Mutating an antibody Fv against ribosomal silencing factor RsfS

The target is RsfS from a Clostridiales bacterium: MNEAISRGYNDNEQYAKLPSLSGTSPQELAEALRDILDQKKGRDIRVLFVADKTPIADYFVLCTGTSTTQIKGLTDELEYRTGLRGLPPLVIEGRGNGSWVLLDFGSVIVHIFSQQAREFYNLDKLYGPAEAENITETDTKAEETK

The starting Fv, numbered sequentially along each chain, is: VH: QVQLQQSGPGLVKPSGTLSLTCAVSGASISDIHEWSWVRQSPGRGLEWIGGIMHGGITNYSPSLKSRVTMSVDQPKNQFSLHLTSVTAADTAVYYCARVDDYALYWGQGTLVTVSS VL: DIQLTQSPSSLSVSVGDRVTITCRASQAISKFLAWYQQKPGKAPKLLLYAVSTLESGVPSRFSGSGSGTDFTLTISSLQPEDFATYYCQHGGLETFFGGGTKVEIK

Structure prediction before any mutation:
């Protein structure tokens, strides 16, 4: 497993040269946010199209952090790298919570959960793809915990 | 159409426990993401007490956390509030609510008076 | 620790008037902001959620706007049934309410 991305001076300068995120499509933004989370070893990363379910955003990006420290690190990395690319989060809520952090990027909202919070809030089910009535919980819930 | 019906005593003695129940009809309580309690008094206005998710996870207002317990009774399709060590400052109209997209759909309210 | 400050605390207005109520957050908040109408002896009723989305059954004369710290509820032409107290609310990990704005007949 890759170690956490180090915040060396060379890496910081490299990120400042990447294309701006300002003006990208909602899908392109969601994918860039997913990629940052993946590089920082976030788990169970899901990109959900939600514009048909809520007026809040076009996409949710869900991520699981394995510890309070990793949740903070994922949050800090998103804020840092998106800021260097011209689209810092408009709002970050829950930094001190340790179990759920929300980052609002406008058209995309990122949710970083502890495993326990992810299972209980169940945004995967609430905003994920529609399910047929005869689909068993095993098939559906494997995306969350099983 | 989800409907909420509150019940519980409207009079509680000081140092006692305030206990309220909210009965849910029109849906199974386990199908709804979050349930909440809010109270309203002339001196403090609307005050969020806390919420409970399916699966029993709770999140309480920091100012009330030490005295608050919430629970779900899935067989009875109900959720409940318990507030311990009450004083006259806890006199208020108490509302249960269904939470959807962080907005509240309120029950009818129950006036609870703390008086000796 | 988020505080919501509504202004004005009360309005004296006539039927047909345009009414504007503001809600200011102590720090920038996400789009989980709702507005409620409450009449005496009744529970609050949801009018708008997600800043500007009208709840089903709410008249189109109600509208909402805003972002960051500043949010607004507008009633385009006040009707007799609109005399009430209005509250803003931000939901997130915790829930916060504004202090209310009482809209009274002039």
């Amino acid at each position: 497993m890759n170690e956490a991305i180090s915040r060396g001076y060379n890496d910081n300068e490299q990120y400042a040269k990447l294309p701006s995120l300002s003006g990208t499509s909602p899908q392109e933004l969601a994918e860039a946010l997913r990629d940052i989370l993946d590089q920082k070893k976030g788990r169970d990363i899901r990109v959900l199209f939600v514009a048909d379910k809520t007026p809040i955003a076009d996409y949710f990006v869900l991520c699981t952090g394995t510890s309070t420290t990793q949740i903070k690190g994922l949050t800090d990395e998103l804020e840092y790298r998106t800021g260097l690319r011209g689209l810092p989060p408009l709002v970050i809520e829950g930094r001190g919570n340790g179990s759920w952090v929300l980052l609002d990027f406008g058209s995309v909202i990122v949710h970083i959960f502890s495993q326990q919070a992810r299972e209980f809030y169940n945004l995967d089910k609430l905003y994920g793809p529609a399910e047929a009535e005869n689909i068993t919980e095993t098939d559906t819930k494997a995306e969350e915990t099983k | 159409q989800v409907q909420l019906q509150q019940s519980g005593p409207g009079l509680v003695k000081p140092s006692g426990t305030l206990s309220l129940t909210c009965a849910v009809s029109g849906a199974s309580i386990s199908d709804i993401h979050e349930w909440s309690w809010v109270r309203q008094s002339p001196g403090r206005g609307l005050e969020w007490i806390g919420g409970i998710m399916h699966g029993g996870i709770t999140n309480y207002s920091p100012s009330l956390k030490s005295r608050v317990t919430m629970s779900v009774d899935q067989p009875k399709n109900q959720f409940s509030l318990h507030l311990t060590s009450v004083t006259a400052a806890d006199t208020a109209v108490y509302y249960c609510a269904r939470v959807d997209d962080y907005a509240l759909y309120w029950g009818q309210g129950t006036l609870v008076t703390v008086s000796s | 620790d988020i505080q919501l400050t509504q202004s004005p605390s009360s309005l004296s207005v006539s039927v047909g008037d345009r009414v504007t109520i503001t809600c200011r957050a102590s720090q920038a908040i996400s789009k989980f902001l709702a507005w409620y109408q409450q009449k005496p002896g009744k529970a609050p009723k949801l009018l708008l959620y997600a800043v500007s989305t009208l709840e089903s059954g709410v008249p189109s004369r109600f509208s909402g706007s805003g972002s960051g710290t500043d949010f607004t509820l507008t009633i385009s032409s006040l009707q007799p049934e609109d005399f009430a107290t209005y509250y803003c609310q931000h939901g997130g990990l915790e829930t916060f309410f504004g202090g209310g704005t009482k809209v009274e007949i002039k």

Every structure here is a prediction, and every binding outcome is computed from those structures rather than measured.

1. Would light S30→D hurt how the starting binder sticks to the target? Yes, it is predicted to hurt badly. In CDR-L1, S30 hydrogen-bonds to target E93 through both side chain and backbone, and rests against target L102. With aspartate there, the complex cannot be modelled reliably. A likely reason is repulsion, since the mutation puts a negative charge beside a glutamate. The starting design remains the current lead.

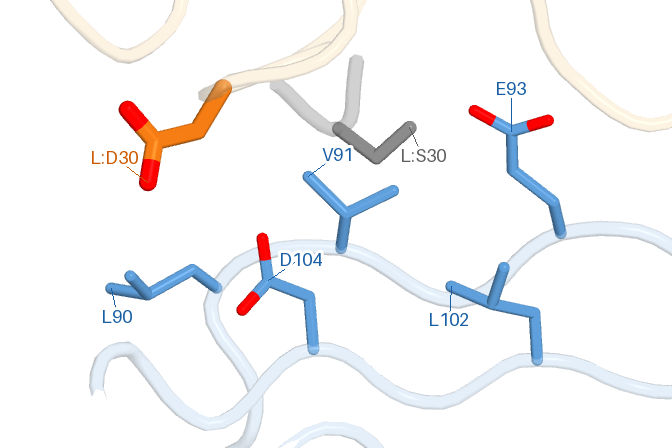
Light S30→D near target E93, L102 and D104, with the old side chain in gray, the new one in orange and target residues in blue. Dashes in these pictures mark polar contacts in a single prediction; some don't hold up in repeat predictions, and the text doesn't count them.

2. If we swap in heavy H33→N and light F32→L together, does the binder hold onto the target any differently? Yes, it is predicted to hold on better. In CDR-H1, H33 hydrogen-bonds to the backbone of target Y121 and lies against target Y121 and L126; asparagine keeps only the packing with Y121. In CDR-L1, leucine preserves the phenylalanine's contact with target I56 and trades target L102 for I109. Elsewhere, heavy Y102 gains contact with target I56, while light K31 loses its hydrogen bond to that residue's backbone and light L93 leaves target N97. The smaller side chains may let the loops settle more comfortably, but neither mutation can be credited alone. Both are carried forward in the current lead.

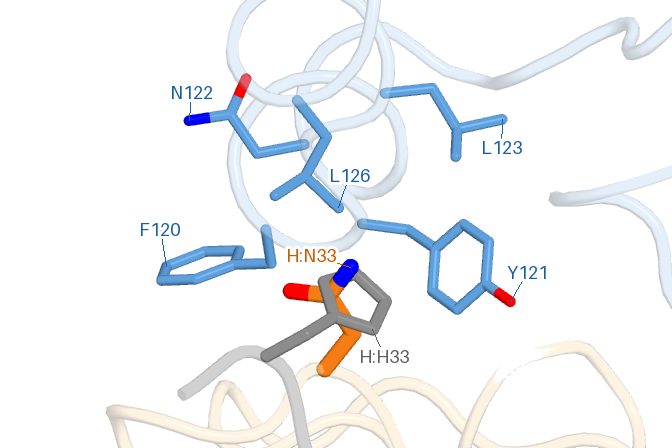
Heavy H33→N beside target F120, Y121 and L126.

3. Is light S30→G harmful or helpful to the complex? Neither; it is predicted to be roughly neutral. In the current lead, S30 hydrogen-bonds to target D104 and sits against target G106. Glycine gives up both and only grazes target L90 and D104, while heavy N33 gains a hydrogen bond to the backbone of target Y121. Either the serine contributes little or the changes offset each other. The current lead keeps serine.

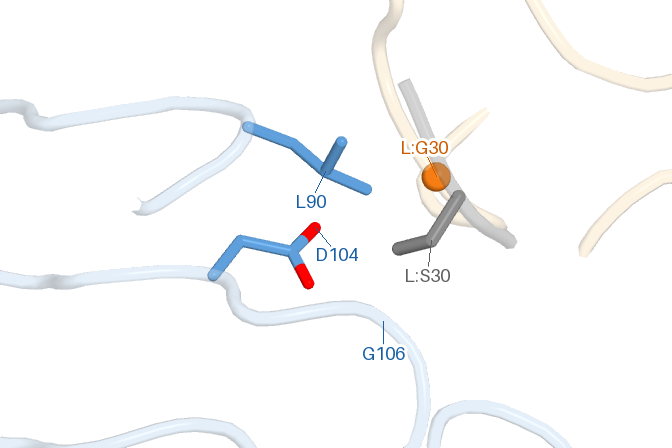
Light S30→G with target L90, D104 and G106.

4. Say we engineered heavy D101→R and light Y49→R into the binder. Gain, loss, or no real change in binding? A large predicted loss. Heavy D101, in CDR-H3, hydrogen-bonds to target T54 and Y127, and the framework residue light Y49 lies against target P55. The variant yields no trustworthy model of the complex. Arginine is a poor substitute for a short hydrogen-bond acceptor, and it lacks the aromatic ring that suits a proline, so either mutation could be responsible. Neither is kept.

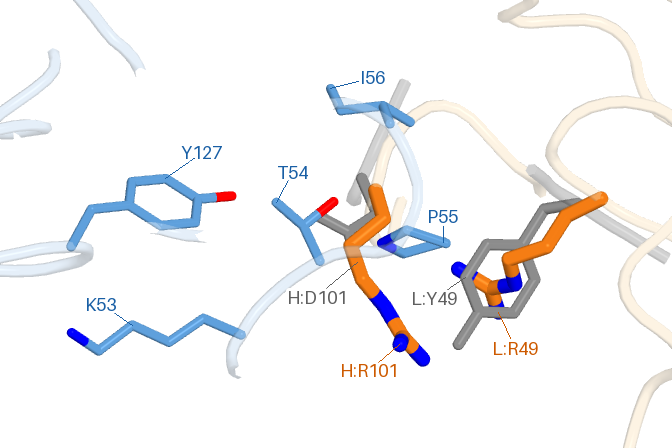
Heavy D101→R and light Y49→R near target T54, P55 and Y127.

5. Is the variant with heavy Y102→G and light F96→L predicted to bind more strongly? No, it appears to bind far more weakly. Heavy Y102, in CDR-H3, presses against target I56 and H111 and hydrogen-bonds to the histidine, whereas light F96, in CDR-L3, only brushes target E93. No dependable binding arrangement emerges for the variant. Removing the tyrosine seems the likelier cause, because glycine would leave a gap and loosen the loop, but the pair does not separate the effects. The current lead stands.

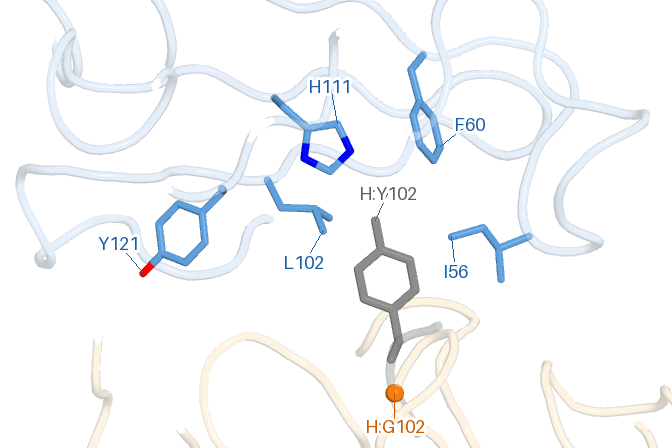
Heavy Y102→G with target I56, H111 and Y121.

6. Would light L93→I hurt how the binder sticks to the target? No, it is actually predicted to help. Both versions of this CDR-L3 residue make a backbone hydrogen bond to target E93 and nestle against target E93, W100, V101 and L102, so the contacts do not explain the gain. Isoleucine branches closer to the backbone, which might improve the fit or steady the loop. The mutation joins the current lead.

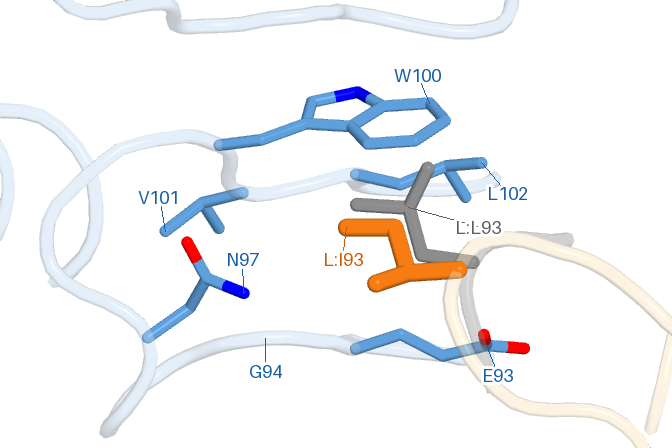
Light L93→I against target E93, W100, V101 and L102.

7. If we swap in heavy G55→Y, does the binder hold on any differently? Yes, it is predicted to lose much of its hold. G55 lies in CDR-H2, just skimming target F120, and with tyrosine the binder's placement becomes uncertain. The ring may crowd the target helix, or the loop may need a backbone shape that glycine adopts most easily. Glycine stays.

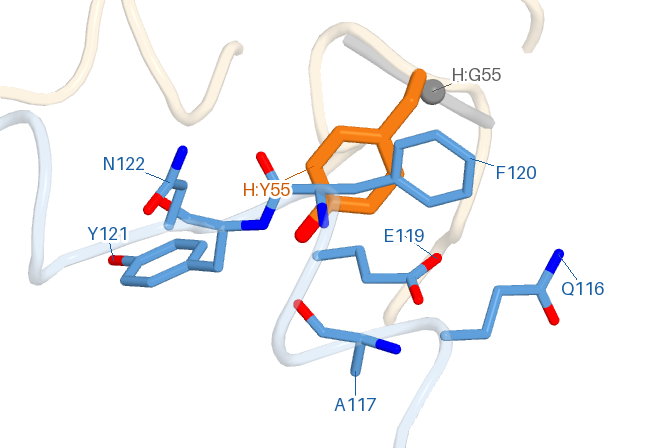
Heavy G55→Y, laid onto the earlier design's pose, near target Q116, F120 and Y121.

8. Are heavy D101→E and light G92→T, taken together, harmful or helpful to the complex? Very harmful, according to the prediction. Heavy D101 hydrogen-bonds to target T54 and Y127 and here also touches target I56. Light G92, in CDR-L3, lies just within reach of target E93, W100 and L102. The variant gives no reliable complex. Glutamate keeps the charge but may overshoot the aspartate's partners, while threonine adds bulk where there may be no room. Both variants that replace D101 fare poorly, yet each carries a second mutation, so its importance remains an inference. The current lead is unchanged.

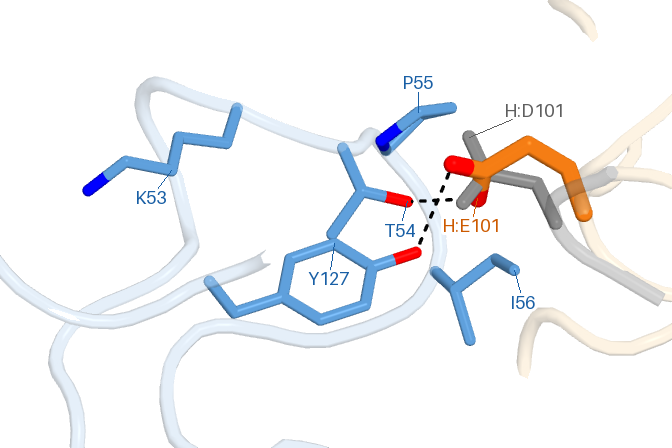
Heavy D101→E near target T54, I56 and Y127.

9. Say we engineered heavy N33→T into the binder. Gain, loss, or no real change? A predicted loss. In the current lead, N33 both hydrogen-bonds to target Y121 and packs with it. Threonine keeps the packing and adds target L126, but the hydrogen bond disappears. Heavy M53 also loses touch with target A117, while light K31 picks up target I56. The shorter polar group probably cannot reach as the amide does, and the added packing does not appear to compensate. Asparagine is retained.

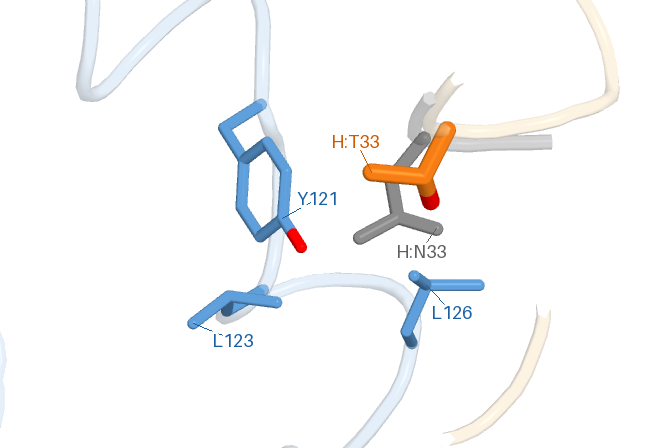
Heavy N33→T beside target Y121, L123 and L126.

10. Is the heavy H54→Y variant predicted to bind more strongly? No, it appears comparable. In CDR-H2, H54 leans on target F120 and hydrogen-bonds to its backbone. Tyrosine keeps the ring contact without the hydrogen bond, and light K31 gains contact with target I56. This suggests that either ring can serve here and that the hydrogen bond is dispensable. The current lead keeps histidine.

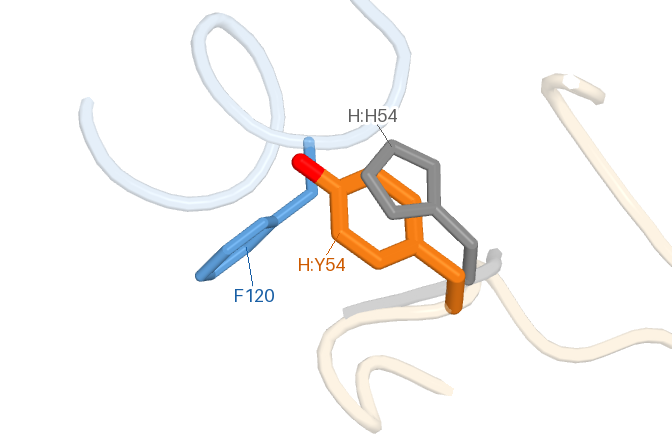
Heavy H54→Y next to target F120.

11. Would heavy I57→W hurt how the binder sticks to the target? Yes, it is predicted to hurt. I57, in CDR-H2, fits against target Q116, A117 and F120. Tryptophan leaves Q116 and spreads onto target W100 and Y121. Heavy I32 gains target K125 and L126, and light K31 gains target I56. However, heavy M53 loses target W100 and A117, and heavy N33 no longer packs with target Y121. The large ring seems to win its contacts by displacing well-placed neighbours. Isoleucine stays.

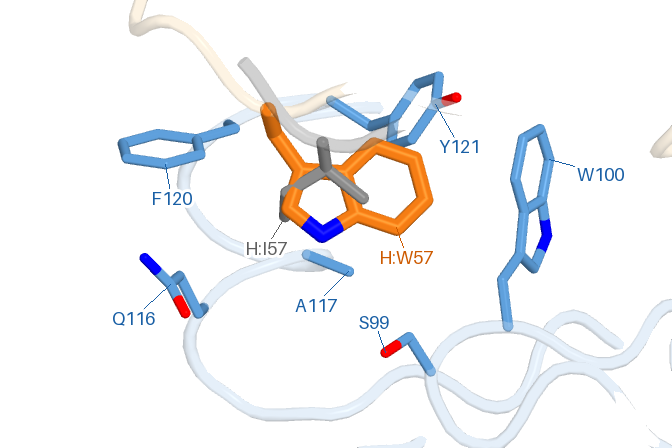
Heavy I57→W among target W100, Q116, A117, F120 and Y121.

12. If we swap in heavy N33→F and light A28→W, does the binder hold on any differently? Yes, its predicted hold is far weaker. Heavy N33 hydrogen-bonds to target Y121 and lies against it, while light A28, in CDR-L1, has only glancing contact with target L90 and V91. The variant cannot be placed on the target with confidence. Phenylalanine has no side-chain group to supply that hydrogen bond, and either new ring could cause crowding, so the blame cannot be assigned. Neither mutation is kept.

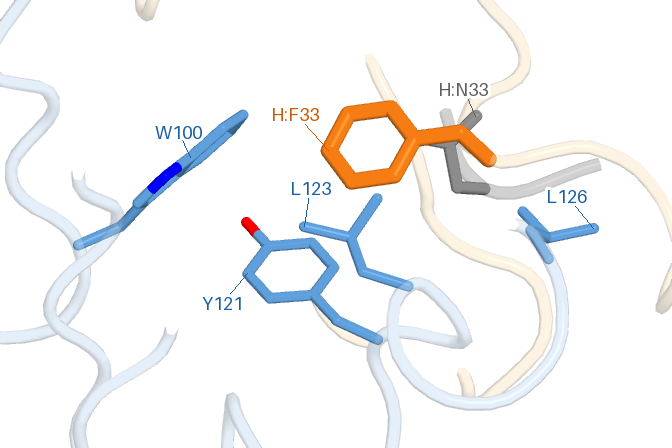
Heavy N33→F near target W100, Y121 and L126.

13. Is light I93→F harmful or helpful to the complex? It is predicted to be very harmful. Of the isoleucine's packing with target E93, W100, V101 and L102, phenylalanine retains only W100, and the backbone hydrogen bond to E93 goes too. Heavy M53 loses target W100 and A117, and heavy H54 loses its hydrogen bond to target F120. New hydrogen bonds from light S30 to target E93 and from light K31 to the backbone of target I56 do not make up the difference. The site accommodates leucine and isoleucine, but a rigid ring apparently fits poorly and shifts the binder. The current lead keeps isoleucine.

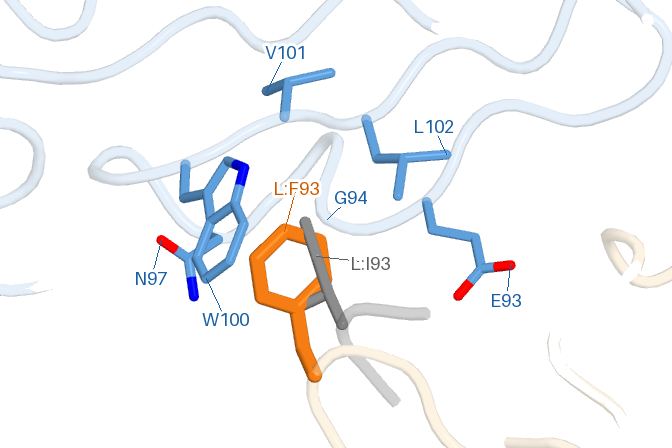
Light I93→F with target E93, W100, V101 and L102.

14. Say we engineered light K31→E into the binder. Gain, loss, or no real change? A large predicted loss. K31, in CDR-L1, makes only slight contact with target P55, I56 and D104, yet glutamate leaves no convincing model of the complex. Charge acts beyond direct contact, so the reversal may turn attraction to target D104 into repulsion. Lysine stays.

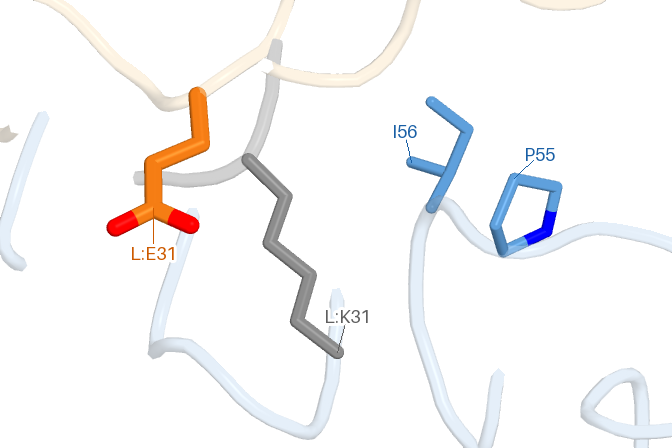
Light K31→E near target P55 and I56.

15. Is the light K31→N variant predicted to bind more strongly? No, it appears to bind more weakly, though the drop is smaller than with glutamate. Asparagine replaces the lysine's marginal contacts with a hydrogen bond to the backbone of target I56, while heavy M53 loses target A117 and F120. Positive doing best, neutral worse and negative worst fits the idea that this position senses the acidic target D104. The current lead again keeps lysine.

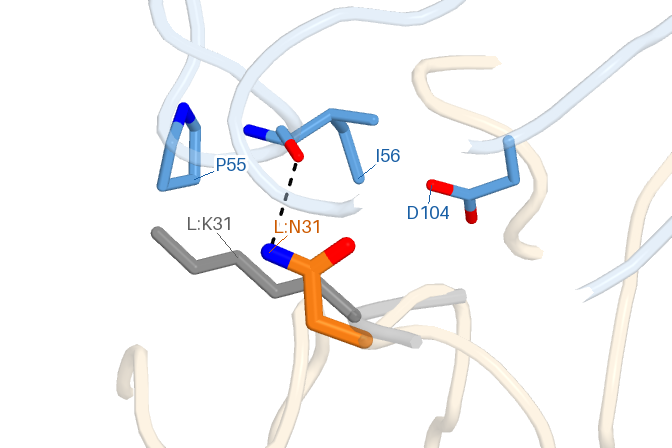
Light K31→N with target P55, I56 and D104.

16. Would light F96→R hurt how the binder sticks to the target? No, it is predicted to help. In the current lead, F96 has no lasting contact with the target, whereas arginine reaches from CDR-L3 to form a salt bridge with target E93. Heavy E34 gains contact with target W100, light K31 with target I56 and light L32 with target I109. Light H90 loses its hydrogen bond to target E93, and heavy I57 leaves target F120. Giving the glutamate an oppositely charged partner is the most plausible source of the gain. The mutation enters the current lead.

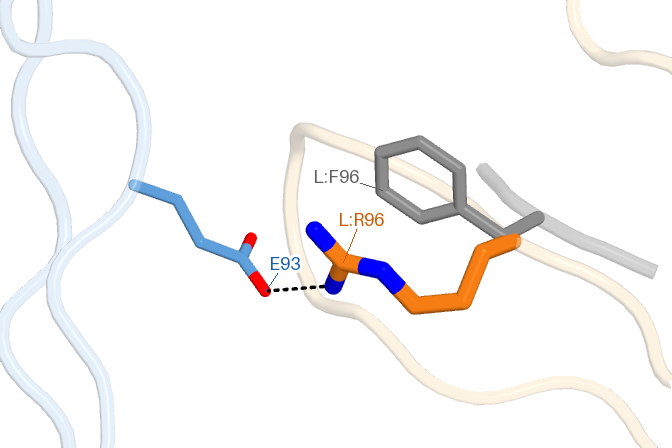
Light F96→R and target E93.

17. If we swap light S30→G into this lead, does the binder hold on any differently? Yes, it is predicted to hold on better. Serine hydrogen-bonds to target D104 and rests against it, while glycine only grazes target L90 and D104. Heavy N33 gains a hydrogen bond to the backbone of target Y121, and heavy I57 recovers target F120. Contacts fade between heavy E34 and target W100, light H90 and target V91, and light E94 and target E93. The same mutation is neutral in variant 3, before light I93 and R96 are present, so its value seems to depend on its surroundings. The local contacts do not explain the gain, though glycine may let the binder reseat slightly. The mutation is carried forward.

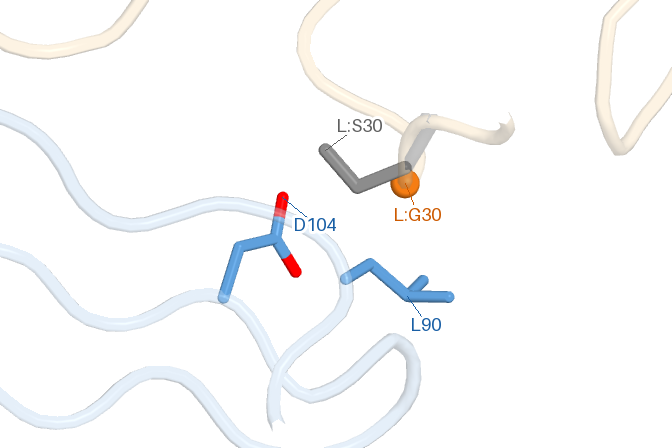
Light S30→G near target L90 and D104.

The best design overall combines heavy H33→N with light S30→G, F32→L, L93→I and F96→R. It has a confidently modelled interface and is predicted to bind far better than the starting design.

Its sequence is: VH: QVQLQQSGPGLVKPSGTLSLTCAVSGASISDINEWSWVRQSPGRGLEWIGGIMHGGITNYSPSLKSRVTMSVDQPKNQFSLHLTSVTAADTAVYYCARVDDYALYWGQGTLVTVSS VL: DIQLTQSPSSLSVSVGDRVTITCRASQAIGKLLAWYQQKPGKAPKLLLYAVSTLESGVPSRFSGSGSGTDFTLTISSLQPEDFATYYCQHGGIETRFGGGTKVEIK

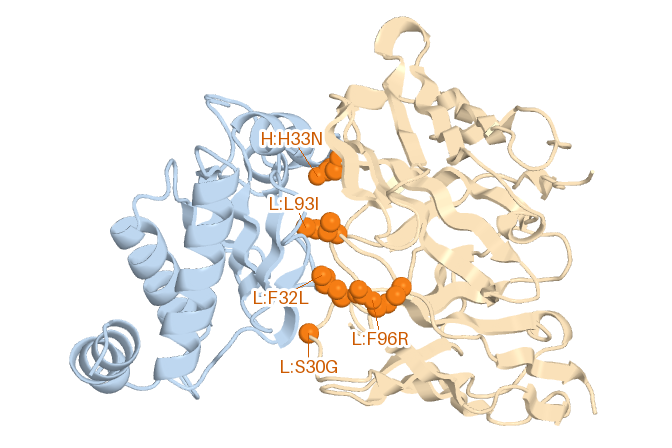
The whole final complex, with the target in pale blue, the binder in pale orange and side chains that differ from the start as orange spheres.

Against this target, the predictions favor closely fitting hydrophobic side chains and well-matched charges. Around target E93, W100, V101 and L102, they favor isoleucine at light 93 and arginine at light 96, with backbone hydrogen bonds from light 92 to 94 also holding E93. Near target D104, they favor lysine at light 31 and, in the final setting, glycine at light 30.

On the helical surface around target A117, F120 and Y121, the favored set is a hydrogen-bonding asparagine at heavy 33, histidine or tyrosine at heavy 54, glycine at heavy 55 and isoleucine at heavy 57, alongside the untested heavy M53. Around target T54, P55 and I56, the best model relies on aspartate at heavy 101, tyrosines at heavy 102 and light 49, and leucine at light 32, although these positions are only ever mutated in pairs.

The predictions disfavor acidic residues at light 30 and 31, and bulky rings at heavy 55, heavy 57 and light 93. An added hydrogen bond or a wider contact is not expected to help when it comes at the cost of a useful charge or of the neighbours' fit.